The target is the replicative DNA helicase from Thalassobacillus.

Target sequence: MILNEEAEQAVLGAILLDDAVMEKSKLKGEYFHLQRHQKIFAAIAKVHQLGEPVTLVTVTTELGKDIDAVGGVGYLSQLAASIPTLETFEHQQRLVLEALRYRKQ

Starting binder sequence: STRKELAKARAELAKEEKQLAKEKKKFAKKAAKGGESIGFLKDLNAILEGILKIFRKADKIRKEIRKLEREIANA

Modelled complex:
Amino acid sequence: MILNEEAEQAVLGAILLDDAVMEKSKLKGEYFHLQRHQKIFAAIAKVHQLGEPVTLVTVTTELGKDIDAVGGVGYLSQLAASIPTLETFEHQQRLVLEALRYRKQ
Amino acid sequence: STRKELAKARAELAKEEKQLAKEKKKFAKKAAKGGESIGFLKDLNAILEGILKIFRKADKIRKEIRKLEREIANA
């Protein structure tokens, strides 16, 4: 599977809901297949690097003019609300990395 | 008994899952109104923080349920 959109959405949603999962993250923006997810993660990573909480407020602010390109606050909100549990973050991350591996073959 | 504790934990989880669904509906309704003002974003984030609290509580209950289920299976 060269793209797992649901896994990409799940890892981003988990981070937006609870940024403590960043301690378990091995992700980089380029690991995402969908361009809007690359932009969202780049904003997440920047906010995190600055030592600020990763929230809808801080990520929206960091995206700036890119907010419309990623689907607006509505898409970010949908990602955060769609997560049924935080327990699966590492599993979903593995699926993102697995799709990346297939793309690099 | 362990079975009575398991029934209690399952009832507690169902209560939390019902509240979670209620808070997710509240969040979706607020998000659908749209907006990008700092006040609007703070309002959305406050609901998410409530959702996160429910997630953490539900996760604790799920861990207790798994422990009780193992105890019954090993009895």
């Amino acid at each position: 599977m060269i793209l797992n959109e649901e896994a990409e959405q799940a890892v981003l949603g988990a981070i937006l809901l609870d940024d403590a999962v960043m301690e378990k993250s091995k992700l980089k923006g380029e690991y995402f297949h969908l361009q809007r997810h690359q932009k969202i993660f780049a904003a997440i990573a920047k906010v995190h690097q600055l030592g600020e909480p990763v929230t809808l407020v801080t990520v929206t602010t960091e995206l700036g003019k890119d907010i419309d390109a990623v689907g607006g606050v509505g898409y970010l909100s949908q990602l955060a609300a769609s997560i049924p549990t935080l327990e699966t973050f590492e599993h979903q991350q593995r699926l993102v990395l697995e799709a990346l591996r297939y793309r690099k073959q | 008994s362990t079975r009575k504790e398991l029934a209690k934990a399952r009832a507690e989880l169902a209560k939390e899952e019902k509240q979670l669904a209620k808070e997710k509906k509240k969040f979706a309704k607020k998000a659908a109104k749209g907006g990008e003002s700092i006040g609007f974003l703070k309002d959305l984030n406050a609901i998410l923080e409530g959702i996160l609290k429910i997630f953490r509580k539900a996760d604790k209950i799920r861990k207790e349920i798994r422990k009780l289920e193992r105890e019954i299976a090993n009895a």

All structures here are computed rather than measured, so every effect on binding should be read as a prediction.

The first mutant, p.Gly35Leu, ranks level with the starting design, which remains the incumbent. Gly35 lies in a binder loop and only grazes target Val73, and leucine does no more. A larger hydrophobic side chain can help when it finds a surface to bury against, but this one appears to find little.

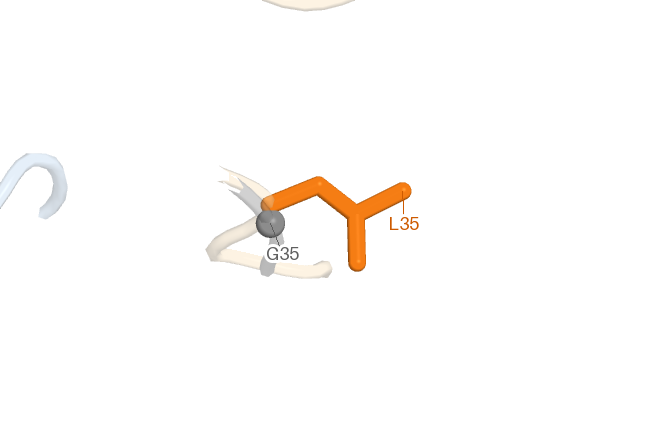
Close-up of p.Gly35Leu, with the old residue in gray and the new in orange; target residues, blue elsewhere, are too distant to be drawn. Here and below, any dashes link polar atoms that lie close in one sampled model; the text goes by what most predictions agree on, which may be fewer bonds.

The mutation p.Asn45Tyr, in binder helix 2, is predicted to be severely damaging. Asn45 makes glancing contact with target Thr55 and Leu56, whereas the tyrosine mutant cannot be placed reliably on the target. The bulky ring may not fit so close to the target helix, although there is no dependable structure to confirm a clash. Asn45 stays.

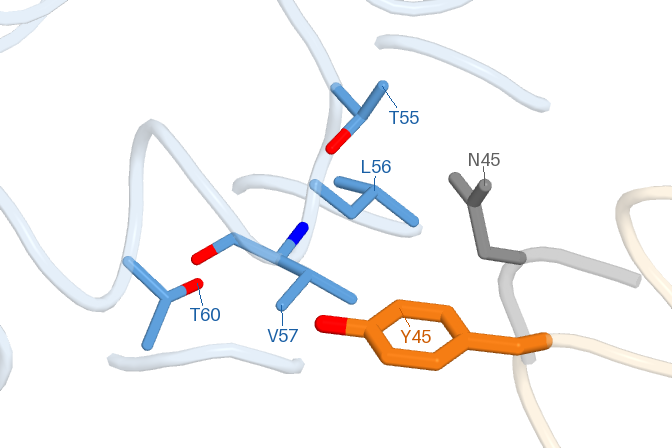
The p.Asn45Tyr site with target Thr55, Leu56, Val57 and Thr60.

In the binder loop, p.Glu36Asp is computed to be neutral and is not kept. Glu36 sits near the similarly negative target Asp68. The shorter aspartate avoids that close approach and only brushes target Val73, so the repulsion it removes probably costs little.

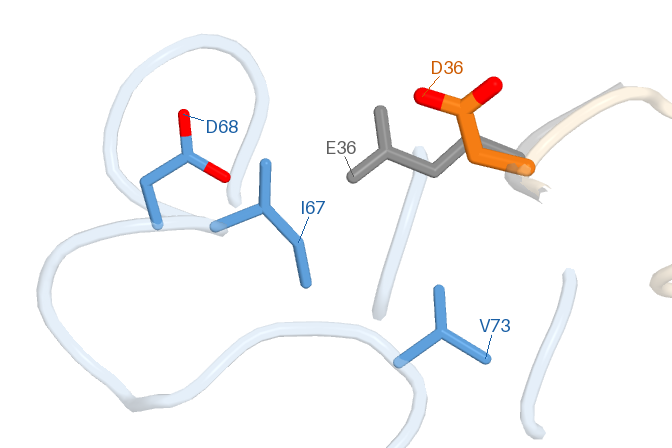
The p.Glu36Asp site with target Ile67, Asp68 and Val73.

With p.Lys24Phe in helix 1, the binder underperforms the incumbent in silico. Lys24 hydrogen-bonds to the backbone of target Ala81 and Ile83, where a helix gives way to a loop. Phenylalanine has no side-chain donor for backbone carbonyls, and the mutant's binding mode becomes uncertain. Loss of these bonds is the likely cause, and lysine is retained.

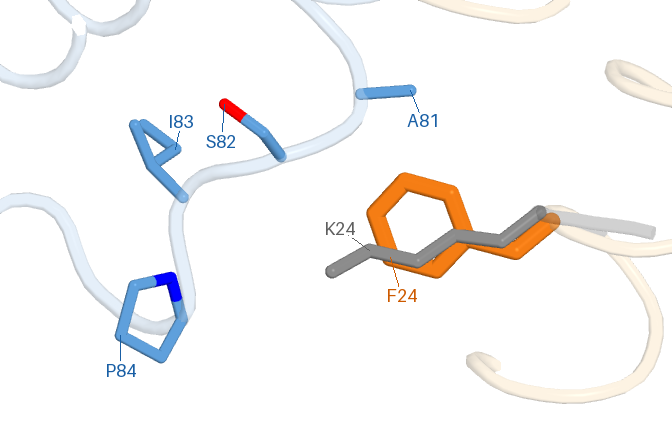
Close-up of p.Lys24Phe beside target Ala81, Ser82, Ile83 and Pro84.

The helix 2 mutant p.Leu48Met ranks worse than the incumbent and is set aside. Leu48 nestles against target Leu56 and Ala80, but with methionine no trustworthy complex emerges. Both side chains are hydrophobic, which suggests that this patch suits the compact, branched shape of leucine better than a longer, more flexible chain.

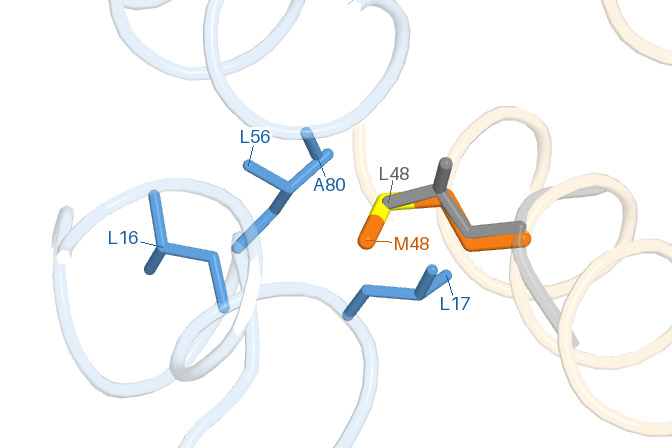
The p.Leu48Met site with target Leu16, Leu17, Leu56 and Ala80.

In helix 1, p.Ala31Ser is predicted to be tolerated, without gain. Ala31 scarcely reaches target Ser77, while the new hydroxyl hydrogen-bonds to it. Such a bond may merely replace those that both hydroxyls would otherwise make with water. The incumbent keeps alanine.

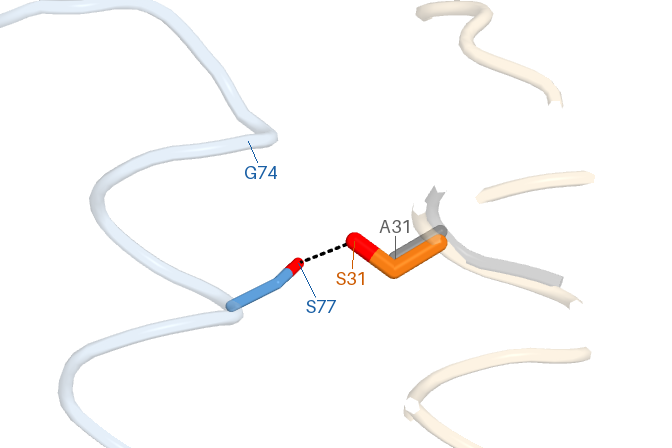
Close-up of p.Ala31Ser beside target Gly74 and Ser77.

Introducing p.Lys63Tyr into helix 2 leaves the ranking essentially unchanged. Lys63 has only marginal contact with target Glu87, and tyrosine finds no consistent partner. The hydrogen bond from binder Asp59 to target Thr85 also disappears, suggesting that neither interaction contributes much. The mutation is not carried forward.

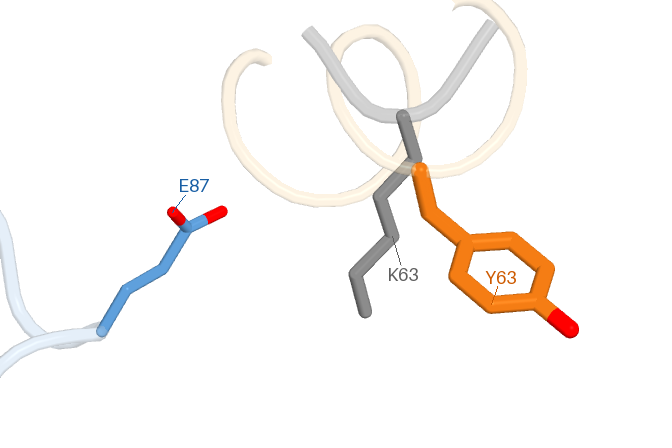
The p.Lys63Tyr site with target Glu87.

The mutation p.Asn45Asp, in helix 2, is computed to be highly favorable. Where asparagine only skims target Thr55 and Leu56, aspartate rests against both and hydrogen-bonds to the backbone of target Leu56 and Val57. Binder Ile51 also gains contact with target Leu17. Backbone NH groups at the start of a helix lack partners within that helix, and a carboxylate is well suited to cap them. Such capping would explain why aspartate surpasses the similarly sized but neutral asparagine, and why bulky tyrosine fares so poorly. This mutant becomes the incumbent.

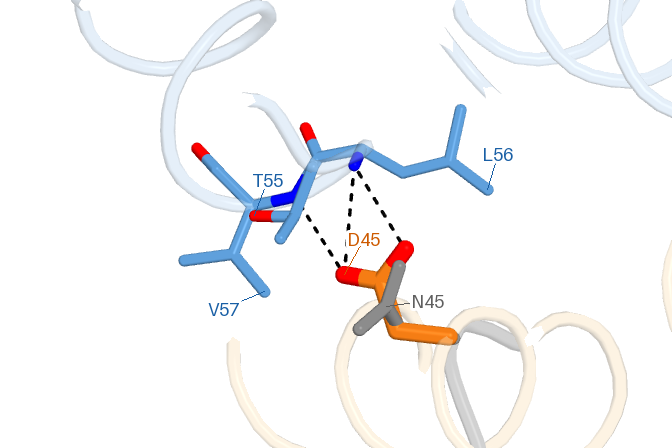
Close-up of p.Asn45Asp beside target Thr55, Leu56 and Val57.

Added to the Asp45 design, p.Phe55His in helix 2 outperforms the incumbent in silico. Phe55 lies against target Leu17, Ile83, Pro84 and Thr85. Histidine keeps these contacts except that with Thr85, while binder Leu48 and Ile51 lose contact with target Leu17. These losses do not explain the gain, though a smaller, more polar ring may suit the edge of the target loop. The new incumbent carries both Asp45 and His55.

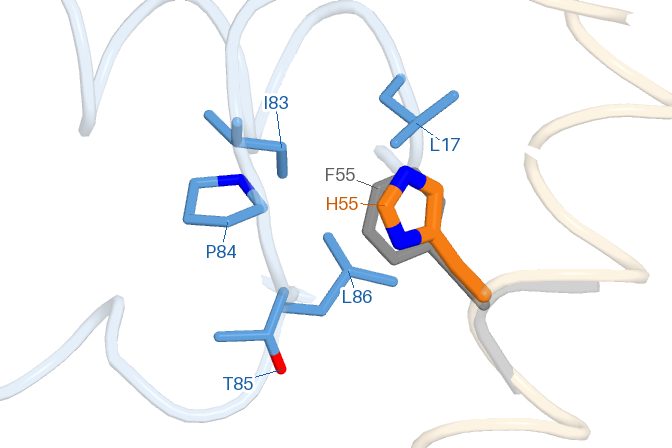
The p.Phe55His site with target Leu17, Ile83, Pro84, Thr85 and Leu86.

The mutant p.Asp59Tyr, one turn along helix 2, ranks alongside the incumbent. Asp59 hydrogen-bonds to target Thr85 and the backbone of Leu86, but also lies against the negatively charged target Glu87. Tyrosine keeps the Glu87 contact and sheds both the bonds and the repulsion. Binder Leu52, His55 and Arg56 gain contact with target Leu86, while His55 leaves target Ile83 and Pro84. The gains and losses plausibly cancel, and Asp59 stays.

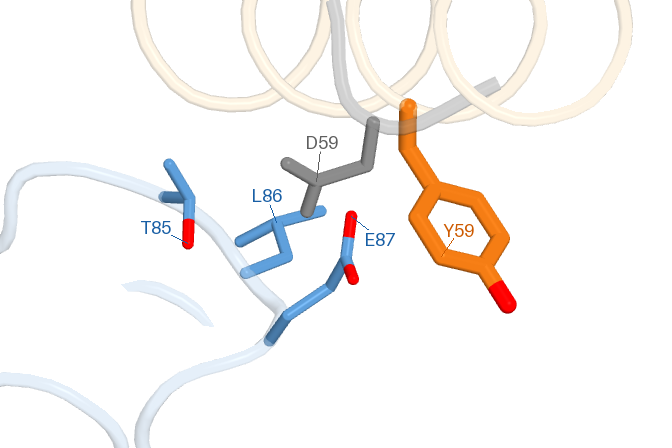
Close-up of p.Asp59Tyr beside target Thr85, Leu86 and Glu87.

Early in helix 2, p.Ile38Tyr is computed to be neither favorable nor unfavorable. Ile38 lightly touches target Val57 and Thr61. Tyrosine settles more fully against Val57, and binder Asp45 gains a hydrogen bond to target Thr55. The added contacts bring no evident benefit, so the incumbent stands.

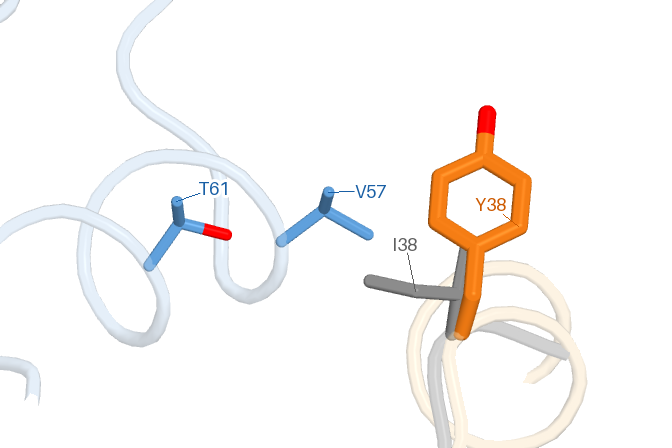
The p.Ile38Tyr site with target Val57 and Thr61.

The helix 2 mutation p.Asp59Met is predicted to be tolerated but no improvement, and is not adopted. Methionine trades the hydrogen bonds and charge repulsion of aspartate for packing against target Leu86 and Glu87. Binder Arg62 gains a salt bridge to that glutamate, while binder His55 loses contact with target Ile83. With acidic, aromatic and flexible nonpolar residues ranking alike, position 59 appears permissive.

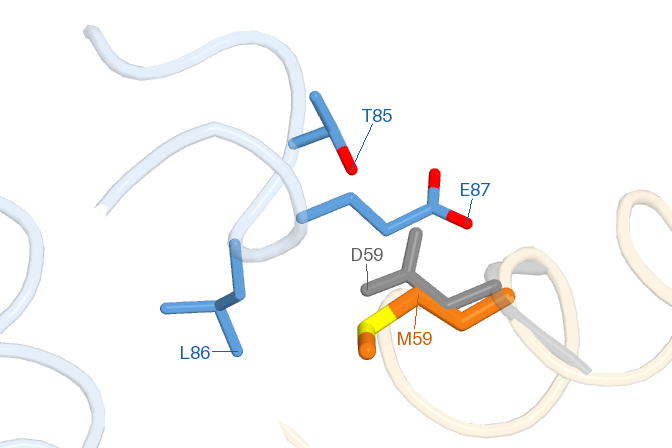
Close-up of p.Asp59Met beside target Thr85, Leu86 and Glu87.

With p.His55Tyr in helix 2, the design ranks worse. Tyrosine preserves histidine's contacts with target Leu17, Ile83 and Pro84, adds Thr85, and hydrogen-bonds to the Ile83 backbone. Binder Asp45 also gains a bond to target Thr55. The richer contacts do not account for the decline. Since phenylalanine and tyrosine both trail histidine, the site may prefer a smaller ring. His55 is retained.

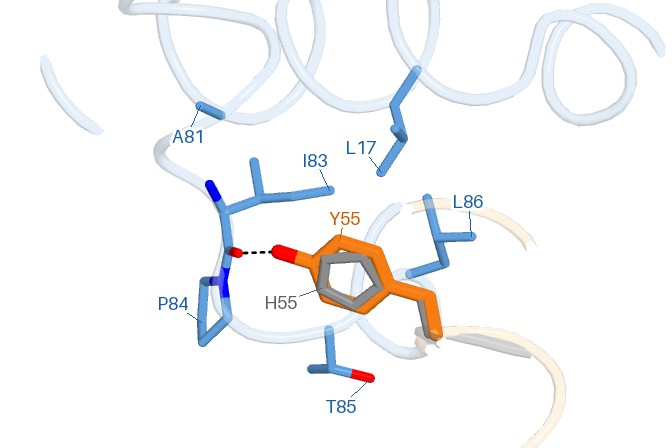
The p.His55Tyr site with target Leu17, Ala81, Ile83, Pro84, Thr85 and Leu86.

Back in the binder loop, p.Gly35Met matches the incumbent in silico and is not kept. Methionine, like glycine and leucine, stays at the fringe of target Val73. This position seems too peripheral for extra hydrophobic bulk to matter.

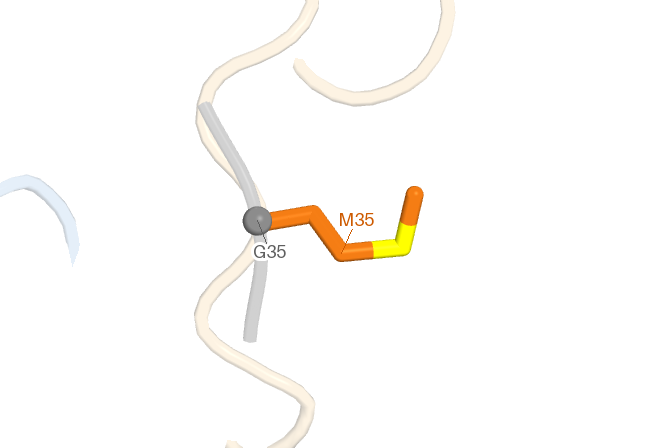
Close-up of p.Gly35Met, with no target residue near enough to be drawn.

The charge reversal p.Glu36Arg, in the same loop, is computed to make no appreciable difference. Arginine turns the repulsion from target Asp68 into a salt bridge. Water may screen these charges, and a mobile loop may gain little from pairing them, which would also fit the neutral result with aspartate. Glu36 remains.

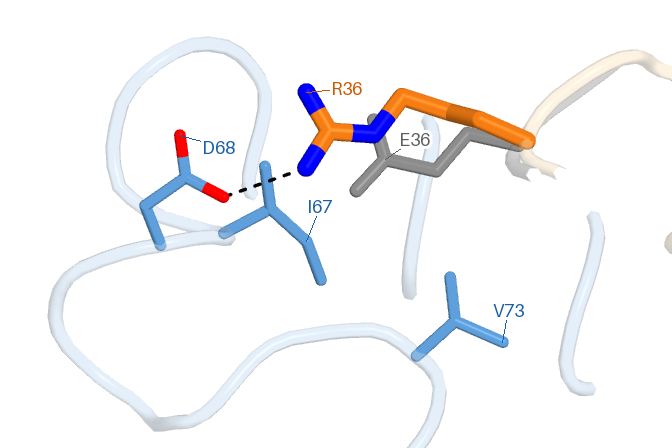
The p.Glu36Arg site with target Ile67, Asp68 and Val73.

In helix 1, p.Phe27Tyr ranks on a par with the incumbent. Phe27 leans on target Leu56, Ser77 and Ala81; tyrosine gives up Leu56 but adds a hydrogen bond to the Ser77 backbone. Binder Leu48 gains contact with target Leu17 and Ala81, while binder His55 loses target Ile83. Either ring appears to serve, and phenylalanine stays.

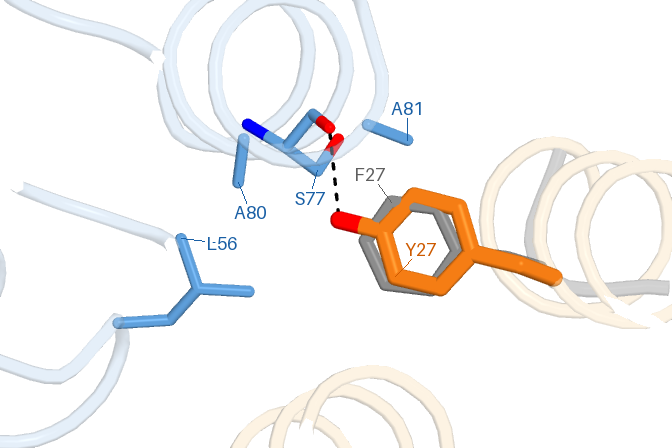
Close-up of p.Phe27Tyr beside target Leu56, Ser77, Ala80 and Ala81.

The mutation p.Lys42Asp, in helix 2, is predicted to be neutral and leaves the incumbent in place. Lysine and aspartate each make only faint contact with target Val57. The benefit of aspartate at nearby binder position 45 therefore probably reflects precise placement more than a general preference for negative charge.

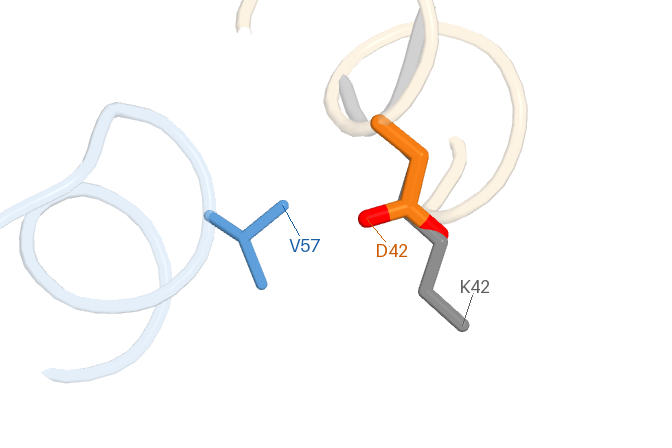
The p.Lys42Asp site with target Val57.

The best design overall carries p.Asn45Asp and p.Phe55His. It ranks far better than the starting design, and its interface is predicted with confidence.

Final binder sequence: STRKELAKARAELAKEEKQLAKEKKKFAKKAAKGGESIGFLKDLDAILEGILKIHRKADKIRKEIRKLEREIANA

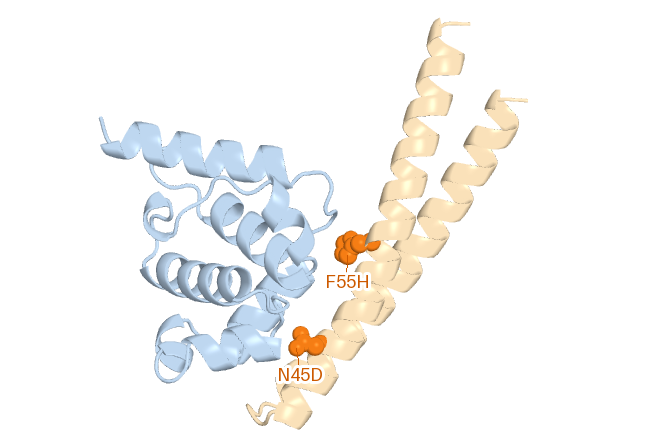
The final complex, with the target in pale blue, the binder in pale orange, and the side chains from p.Asn45Asp and p.Phe55His as orange spheres.

Against this target, the predictions favor a binder that combines hydrogen bonds to the target backbone with well-fitted hydrophobic packing. The strongest preference is for aspartate at binder position 45, facing the backbone of target Leu56 and Val57. They also favor a donor such as Lys24 for the backbone of target Ala81 and Ile83, the branched Leu48 against target Leu56 and Ala80, and the small polar ring of His55 against target Leu17, Ile83 and Pro84. Binder position 27 accepts phenylalanine or tyrosine.

The modeled interface also includes packing by binder Leu41, Leu44 and Leu52, and salt bridges from binder Arg56 and Arg66 to target Asp18 and Glu87, respectively, although no mutant tests these positions. The substitutions tried at binder positions 31, 35, 36, 38, 42, 59 and 63 change little, even when they add a hydrogen bond or salt bridge. The predictions argue against phenylalanine at 24, methionine at 48, the larger phenylalanine and tyrosine rings at 55 and, above all, tyrosine at 45.